# Fitting a minibinder around an exposed tryptophan

A tryptophan projects from a target loop, and side chains from several binder helices gather around it. The target is an L,D-TPase catalytic domain-containing protein from the Microgenomates group, and the minibinder has 80 residues. All structures here are predicted, and every binding outcome is computed from them rather than measured.

Target sequence: MGRKHIYVNLKTQTLSAYYGDELFMETPISSGLWGKTPTGEFTIWIKLRSTTMSGGSGADYYNLPNVPYVMFFSNSKVPASRGFSMHGTYWHNNFGHPMSHGCINMKTTDVAKLYEWANPQTDGNTTHSSKTNPGTKITIYNGS

Starting binder: QRRITDAESFLEVAFEANEKFANGELDEEEAAEYIIDRFDPDFAEELRKIVRENRHDPDVTYKILYKIQKRFGGGYLFNV

Co-folded model of the target and the binder:
């Protein structure tokens, strides 16, 4: 019996998800330009089936309604307030190339499957991790 | 040298600039200038004005990317 683990290789722009030694998914993704996606060991702390993502101010304001299948991750060095996530993407199809401000952009059909597979076990539209329902681990790294 | 004239050429140049950043050839500011230099002089100057006005902002590169993608009728190609 293995544990679930997600790996993101920023060099190859590839996500792979494992249950023990068993590969569940391997797919191209788009991470942040200019090295903006943090490396390290993370866990998923909340999943949202859909959410509006907005930020910035004045000329930098952005608003992306109905971003699908959002899984926020964090660790002690990169806390939840930094807002990093894996999520679906309806605005581009350039997976395999860095495209984002730091989040991991995924093809919506792929992340829909990953969302249901990943812990915390999905319960409704918003699912929080807890001590008894911890989030799936994510290793983000620059491979060779 | 190729000029940026549409969304496709913009993406090609942006991917190229990011590769040069990733291999240490350019820093982030130099990568922005690499992209800017491929536009017509009037728009390039408009983008350089944004850089000058925001030179202390660590997200200045994203500000110019937003400006560029609006020119091609796109929403938020480079986004969260």
């Amino acid at each position: 019996m293995g544990r679930k683990h997600i790996y993101v290789n920023l060099k190859t722009q590839t996500l792979s998800a494992y249950y023990g030694d068993e590969l569940f998914m391997e797919t191209p993704i788009s991470s942040g330009l200019w090295g903006k996606t943090p490396t390290g060991e993370f866990t998923i702390w909340i999943k949202l089936r859909s959410t509006t993502m907005s930020g910035g101010s004045g000329a930098d304001y952005y608003n992306l309604p109905n971003v699908p299948y959002v899984m926020f991750f964090s660790n002690s060095k990169v806390p939840a307030s930094r807002g990093f996530s894996m999520h679906g993407t309806y605005w581009h199809n350039n997976f395999g190339h860095p495209m984002s401000h730091g989040c991991i952009n995924m093809k919506t059909t792929d992340v829909a499957k990953l969302y249901e597979w990943a812990n915390p076990q999905t319960d409704g539209n918003t699912t929080h991790s807890s001590k008894t329902n911890p989030g799936t681990k994510i290793t983000i790294y620059n491979g060779s | 040298q190729r000029r940026i004239t549409d969304a496709e050429s913009f993406l090609e140049v942006a991917f190229e600039a990011n590769e040069k950043f990733a291999n240490g050839e350019l820093d982030e500011e130099e990568a922005a200038e690499y992209i800017i230099d491929r536009f017509d002089p009037d728009f390039a100057e408009e983008l350089r004005k944004i850089v000058r006005e925001n030179r202390h902002d660590p997200d200045v590169t994203y500000k110019i990317l937003y400006k560029i993608q609006k020119r091609f009728g796109g929403g938020y190609l480079f986004n969260v």

## The binder's tail and helix 4

What is the likely effect of F78W, in the binder's C-terminal tail, where Phe78 rests against target Leu33 and Met99?

A large loss in predicted binding. The variant has no reliable placement on the target, so the bulkier indole may not fit where the phenyl ring does.

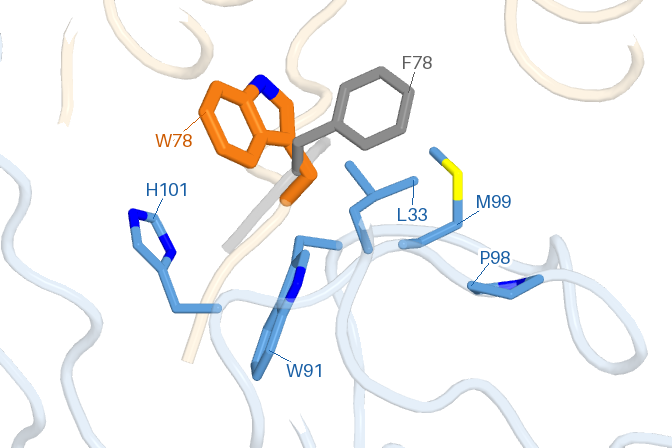
F78W, with the old side chain gray, the new one orange, and target residues including Leu33 and Met99 blue. Dashes in these pictures mark polar contacts in a single prediction; the description keeps to bonds found in a majority of the models.

Binder Tyr62, on helix 4, touches target Leu33, Trp34, Lys36, Ser100 and His101, and hydrogen-bonds to the Leu33 and Ser100 backbones. Does Y62R enhance binding?

No, predicted binding is greatly diminished, and no dependable pose emerges. Flexible, positively charged arginine probably substitutes poorly for a ring beside target Lys36.

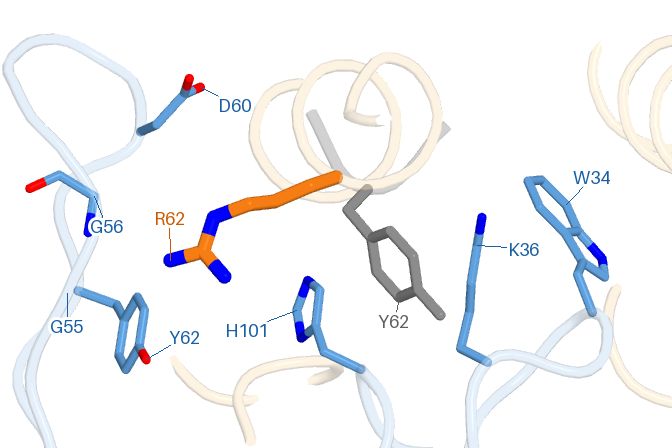
Y62R near target Trp34, Lys36 and His101.

The binder's last residue, Val80, contacts target Met53, Tyr62 and Trp91, and its backbone hydrogen-bonds to that of target Cys103. Does binding go down after V80A?

No, predicted binding goes up, making this the best design so far. Ala80 still touches target Tyr62 and Trp91, though this model lacks the Met53 and Cys103 contacts, and binder Tyr76 leaves target Leu64. A smaller side chain may settle more easily, but the contacts alone do not explain the gain.

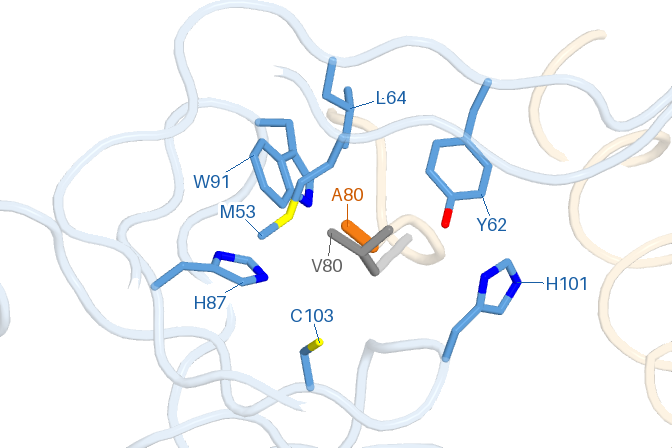
V80A among target Met53, Tyr62, Trp91 and Cys103.

## Around the tryptophan loop

What does F15I do to the strength of the complex, given that Phe15 on binder helix 1 lies against target Asn94, His97 and Met99?

It sharply weakens the modelled complex, leaving the binder's position uncertain. With these neighbours, isoleucine may fail to replace the ring's broad contact.

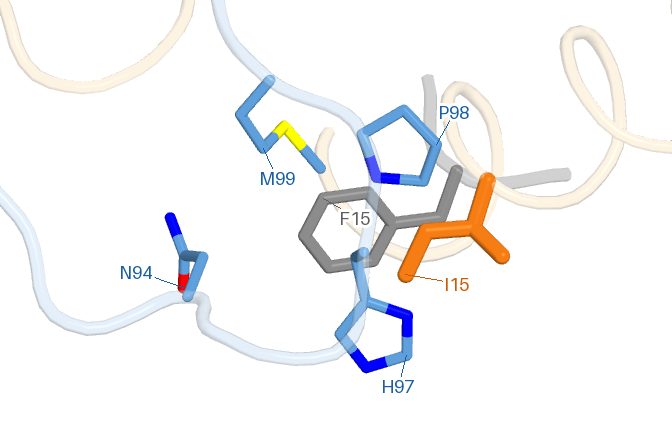
F15I beside target Asn94, His97 and Met99.

Binder Asn18, on helix 1, touches target Leu33, Trp34 and Pro98 and hydrogen-bonds to the Trp34 backbone. Is N18Q likely to hurt the interaction?

No, it is predicted to help, and it joins V80A in the best design so far. Gln18 offers the same amide with a longer reach, but its partners are unchanged and do not account for the improvement.

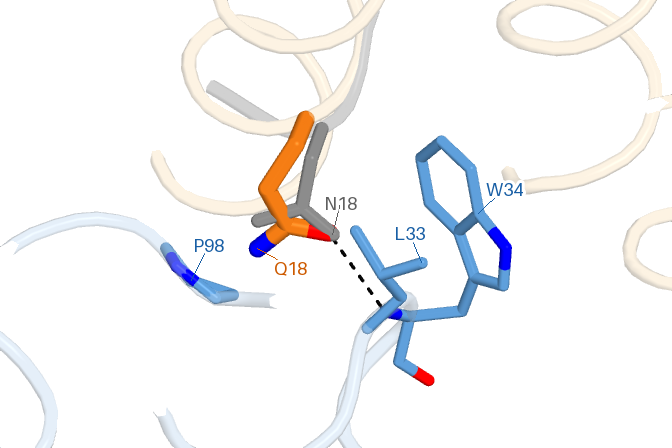
N18Q with target Leu33, Trp34 and Pro98.

What is the likely effect of P58G, in a binder loop where the Pro58 backbone hydrogen-bonds to target Lys36?

A loss in predicted binding. Gly58 keeps that bond, so the cost may come from glycine's extra flexibility.

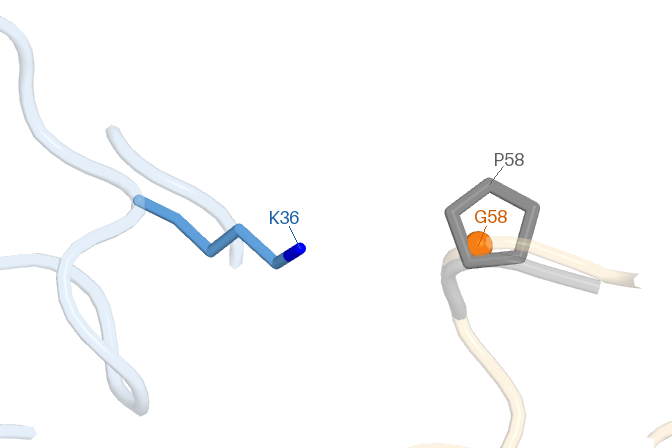
P58G next to target Lys36.

Ala17 on binder helix 1 only grazes target Trp34. Is binding enhanced by A17F?

No, computed binding is much diminished. No convincing complex results, which suggests too little room for a phenyl ring here.

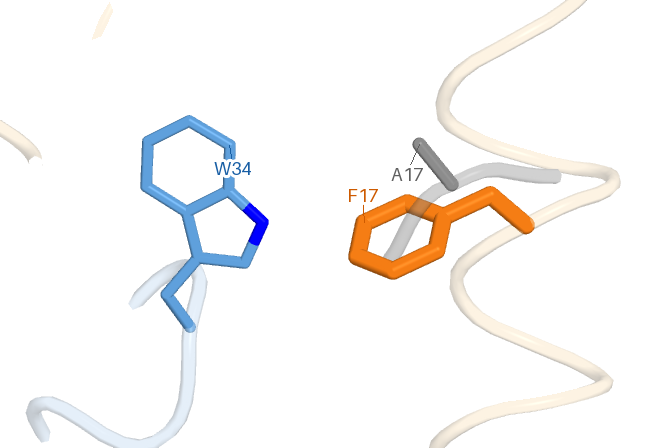
A17F beside target Trp34.

Binder Tyr62 retains its backbone partners and its packing between the target's Trp34 and His101 loops, and now also touches target Asp60. Does binding go down after Y62S?

Yes, predicted binding falls steeply, with no trustworthy pose. Serine keeps a hydroxyl but is probably too short to fill the ring's space.

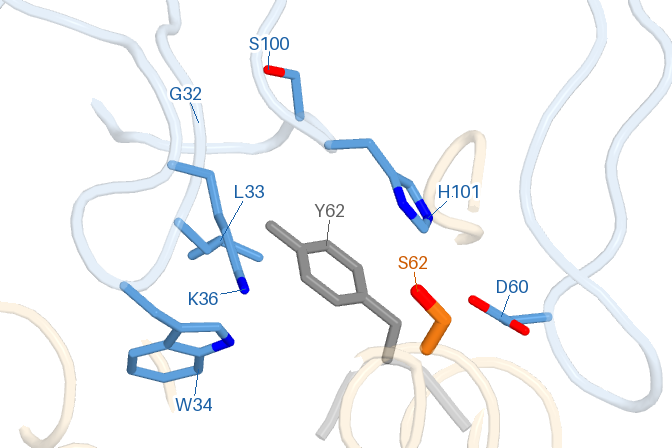
Y62S laid onto the earlier design's pose, with target Leu33, Trp34, Ser100 and His101.

What does P58Y do to the complex, replacing the binder loop proline whose backbone bonds to target Lys36?

Nothing notable to its predicted strength, so Pro58 stays. Tyr58 leans on Lys36 in place of the hydrogen bond. Nearby, binder Asp59 and Lys63 gain bonds to target Ser57, while packing around target Ala59 and Asp60 is rearranged. These changes may cancel out, and proline itself appears inessential.

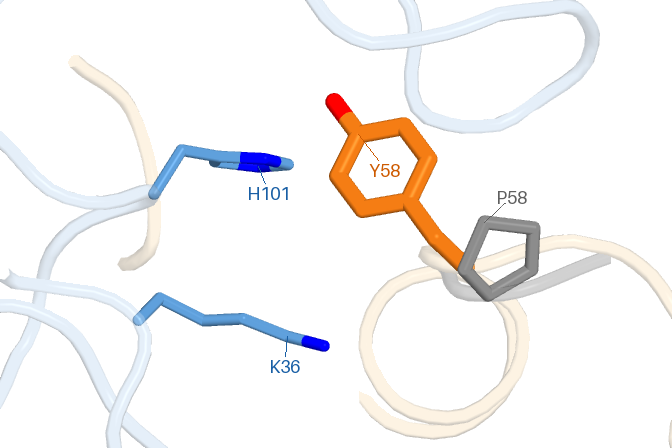
P58Y with target Lys36 and His101.

## Across helices 1 and 4

On binder helix 1, Gln18 bonds to the target's Trp34 backbone and Asn23 brushes target Lys11. On helix 4, Lys63 contacts target Ser57 and Ala59 and forms a salt bridge with target Asp60, which binder Tyr66 also touches. Is Q18K+N23D+K63R+Y66I likely to hurt the interaction?

Yes, it is predicted to hurt badly, and the binder cannot be placed with confidence. Trading the amide at position 18 for a charge could contribute, but no single mutation can be blamed.

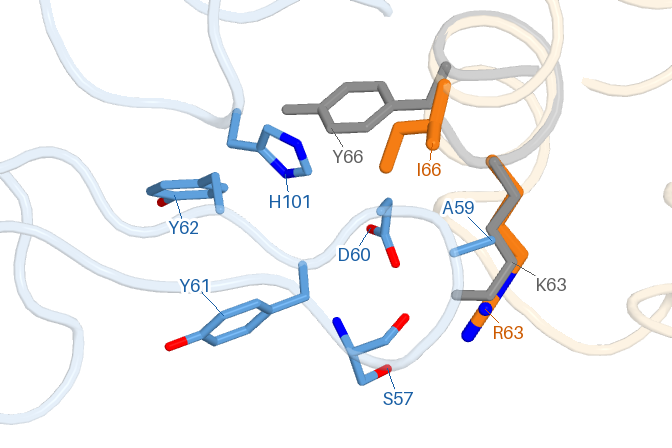
K63R and Y66I laid onto the earlier design's pose, near target Ser57, Ala59 and Asp60.

Binder Ala14 has no steady target contact, Phe15 meets target Asn94, His97 and Met99, and Phe21 touches target Trp34. Binder Tyr62 bonds to the target's Leu33 and Ser100 backbones. What is the likely effect of A14V+F15I+F21Y+Y62F?

A gain in predicted binding, and all four mutations enter the best design so far. Val14 reaches target Leu33, while Ile15 keeps only His97. Tyr21 lies against target Trp34 and Gly35 and hydrogen-bonds to the Trp34 backbone. Phe62 gives up the hydroxyl's bonds but preserves most of the ring's packing. Elsewhere, binder Leu11 gains contact with target Met99, as do binder Ala17 and Ile35 with Trp34, though binder Thr61 loses a hydrogen bond to Trp34.

The added contacts may outweigh those lost, but credit cannot be assigned to one mutation. F15I is very damaging alone in the earlier prediction, so its effect seems to depend on the surrounding sequence.

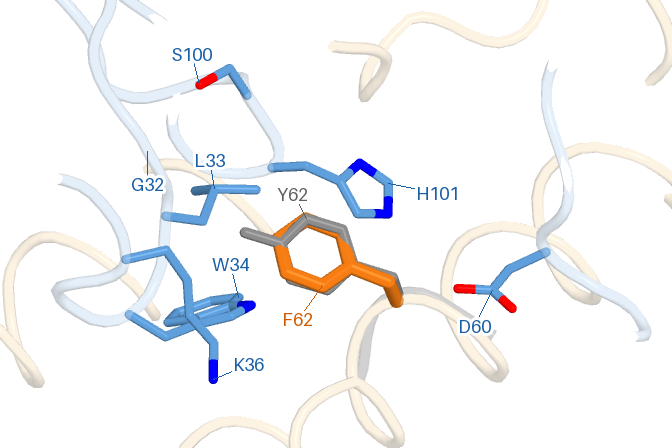
Y62F among target Leu33, Trp34, Lys36, Ser100 and His101.

## The tail and helix 2

What does N79A do to the complex, where Asn79 in the binder's tail contacts target Tyr62, Leu64 and Trp91?

Its computed strength hardly moves, and Asn79 is kept. Ala79 loses Trp91, while the backbone of binder Ala80 swaps its bond to target Cys103 for bonds to target Tyr62 and His101. The tail may compensate by shifting.

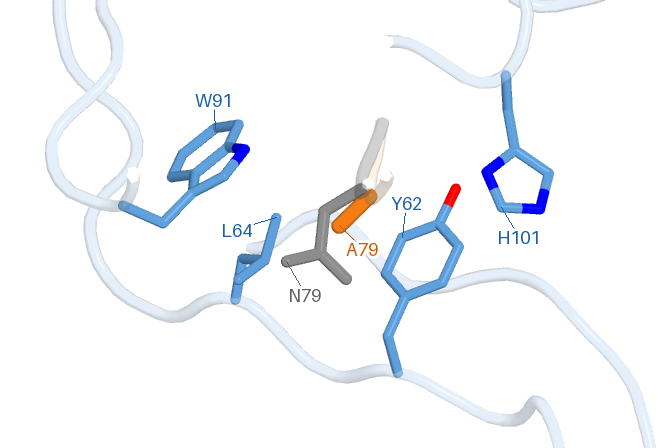
N79A near target Tyr62, Leu64 and Trp91.

Ala32 on binder helix 2 makes no consistent contact with the target. Is A32I likely to hurt?

No, the predicted interaction stays about the same, and the mutation is not carried forward. Ile32 also lacks a steady target partner, which probably explains the tolerance.

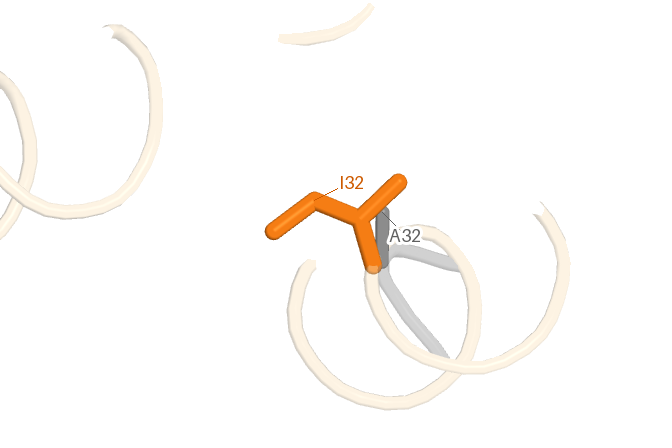
A32I, with no target residue close enough to be drawn.

## The target's Asp60 and Trp34 loops

What is the likely effect of K63H, given that Lys63 on binder helix 4 hydrogen-bonds to target Ser57 and pairs its charge with target Asp60?

No real change in predicted binding, so Lys63 stays. His63 only skims target Ser57, Ala59 and Asp60. The salt bridge may add little, as often happens when water competes for charged groups.

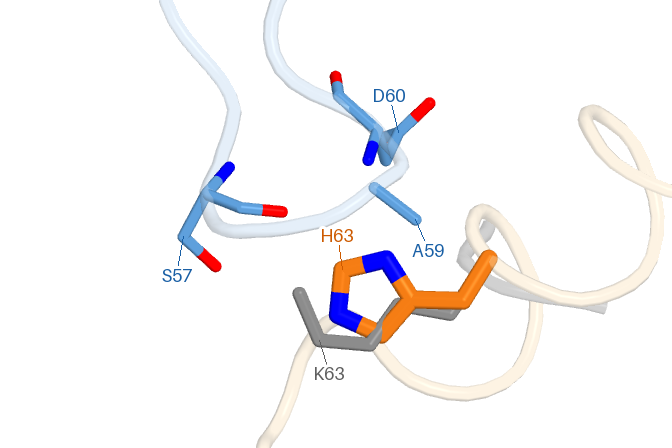
K63H beside target Ser57, Ala59 and Asp60.

Binder Tyr66, on helix 4, rests on target Ala59 and Asp60. Does Y66K enhance binding?

No, modelled binding is essentially unaltered, and Tyr66 remains. Lys66 touches Asp60 and bonds to the backbone of target Tyr61, while binder Lys63 loses its salt bridge, possibly an even trade.

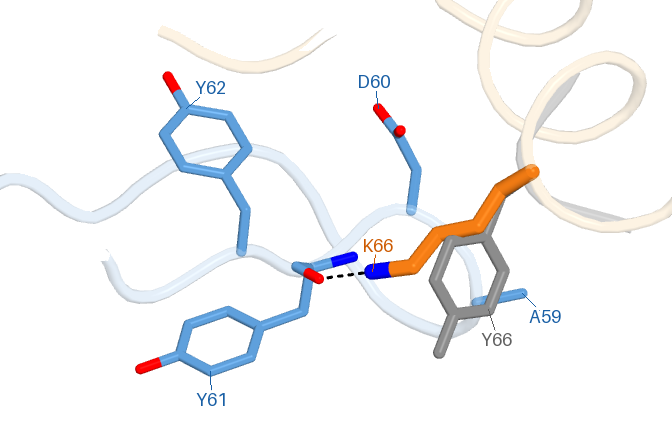
Y66K with target Ala59, Asp60 and Tyr61.

Binder Gln18 still contacts target Leu33, Trp34 and Pro98 and bonds to the Trp34 backbone. Does binding go down after the reversal Q18N?

No, predicted binding stays roughly level, and Gln18 is retained. Asn18 makes the same contacts, so glutamine's earlier advantage seems to depend on context.

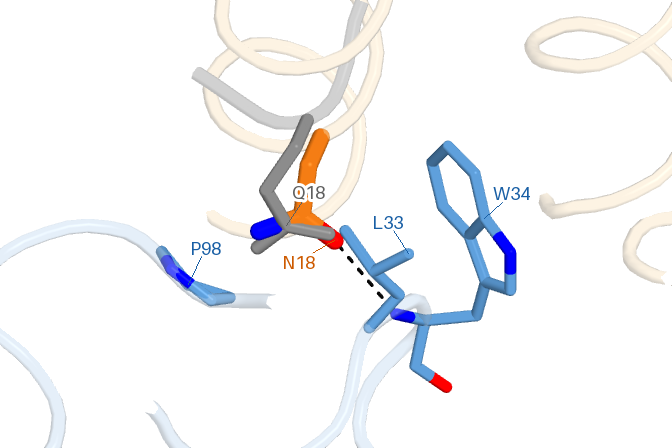
Q18N against target Leu33, Trp34 and Pro98.

## The whole interface

The best design overall carries A14V+F15I+N18Q+F21Y+Y62F+V80A. Its predicted binding is far better than the starting design's, and its interface is modelled with confidence.

Final binder: QRRITDAESFLEVVIEAQEKYANGELDEEEAAEYIIDRFDPDFAEELRKIVRENRHDPDVTFKILYKIQKRFGGGYLFNA

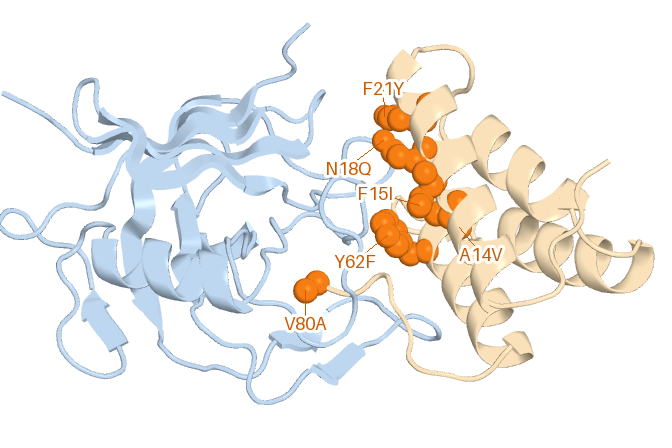
The final complex, with the target pale blue, the binder pale orange, and side chains that differ from the start as orange spheres.

The predictions favor a snug, largely nonpolar surround for target Leu33 and Trp34. On the binder, that means an aromatic ring at 62, whose hydroxyl appears optional, an amide at 18 to meet the Trp34 backbone, and a small residue at 17. Val14, Ile15, Tyr21 and Phe62 are supported as a set. In the tail, the predictions prefer phenylalanine at 78, against target Leu33 and Met99, and alanine at 80.

Binder positions 32, 63, 66 and 79 tolerate the single mutations tried. The predictions argue against extra bulk at 17 or 78, arginine or serine at 62, glycine at 58, isoleucine at 15 on its own, and the combination Q18K+N23D+K63R+Y66I.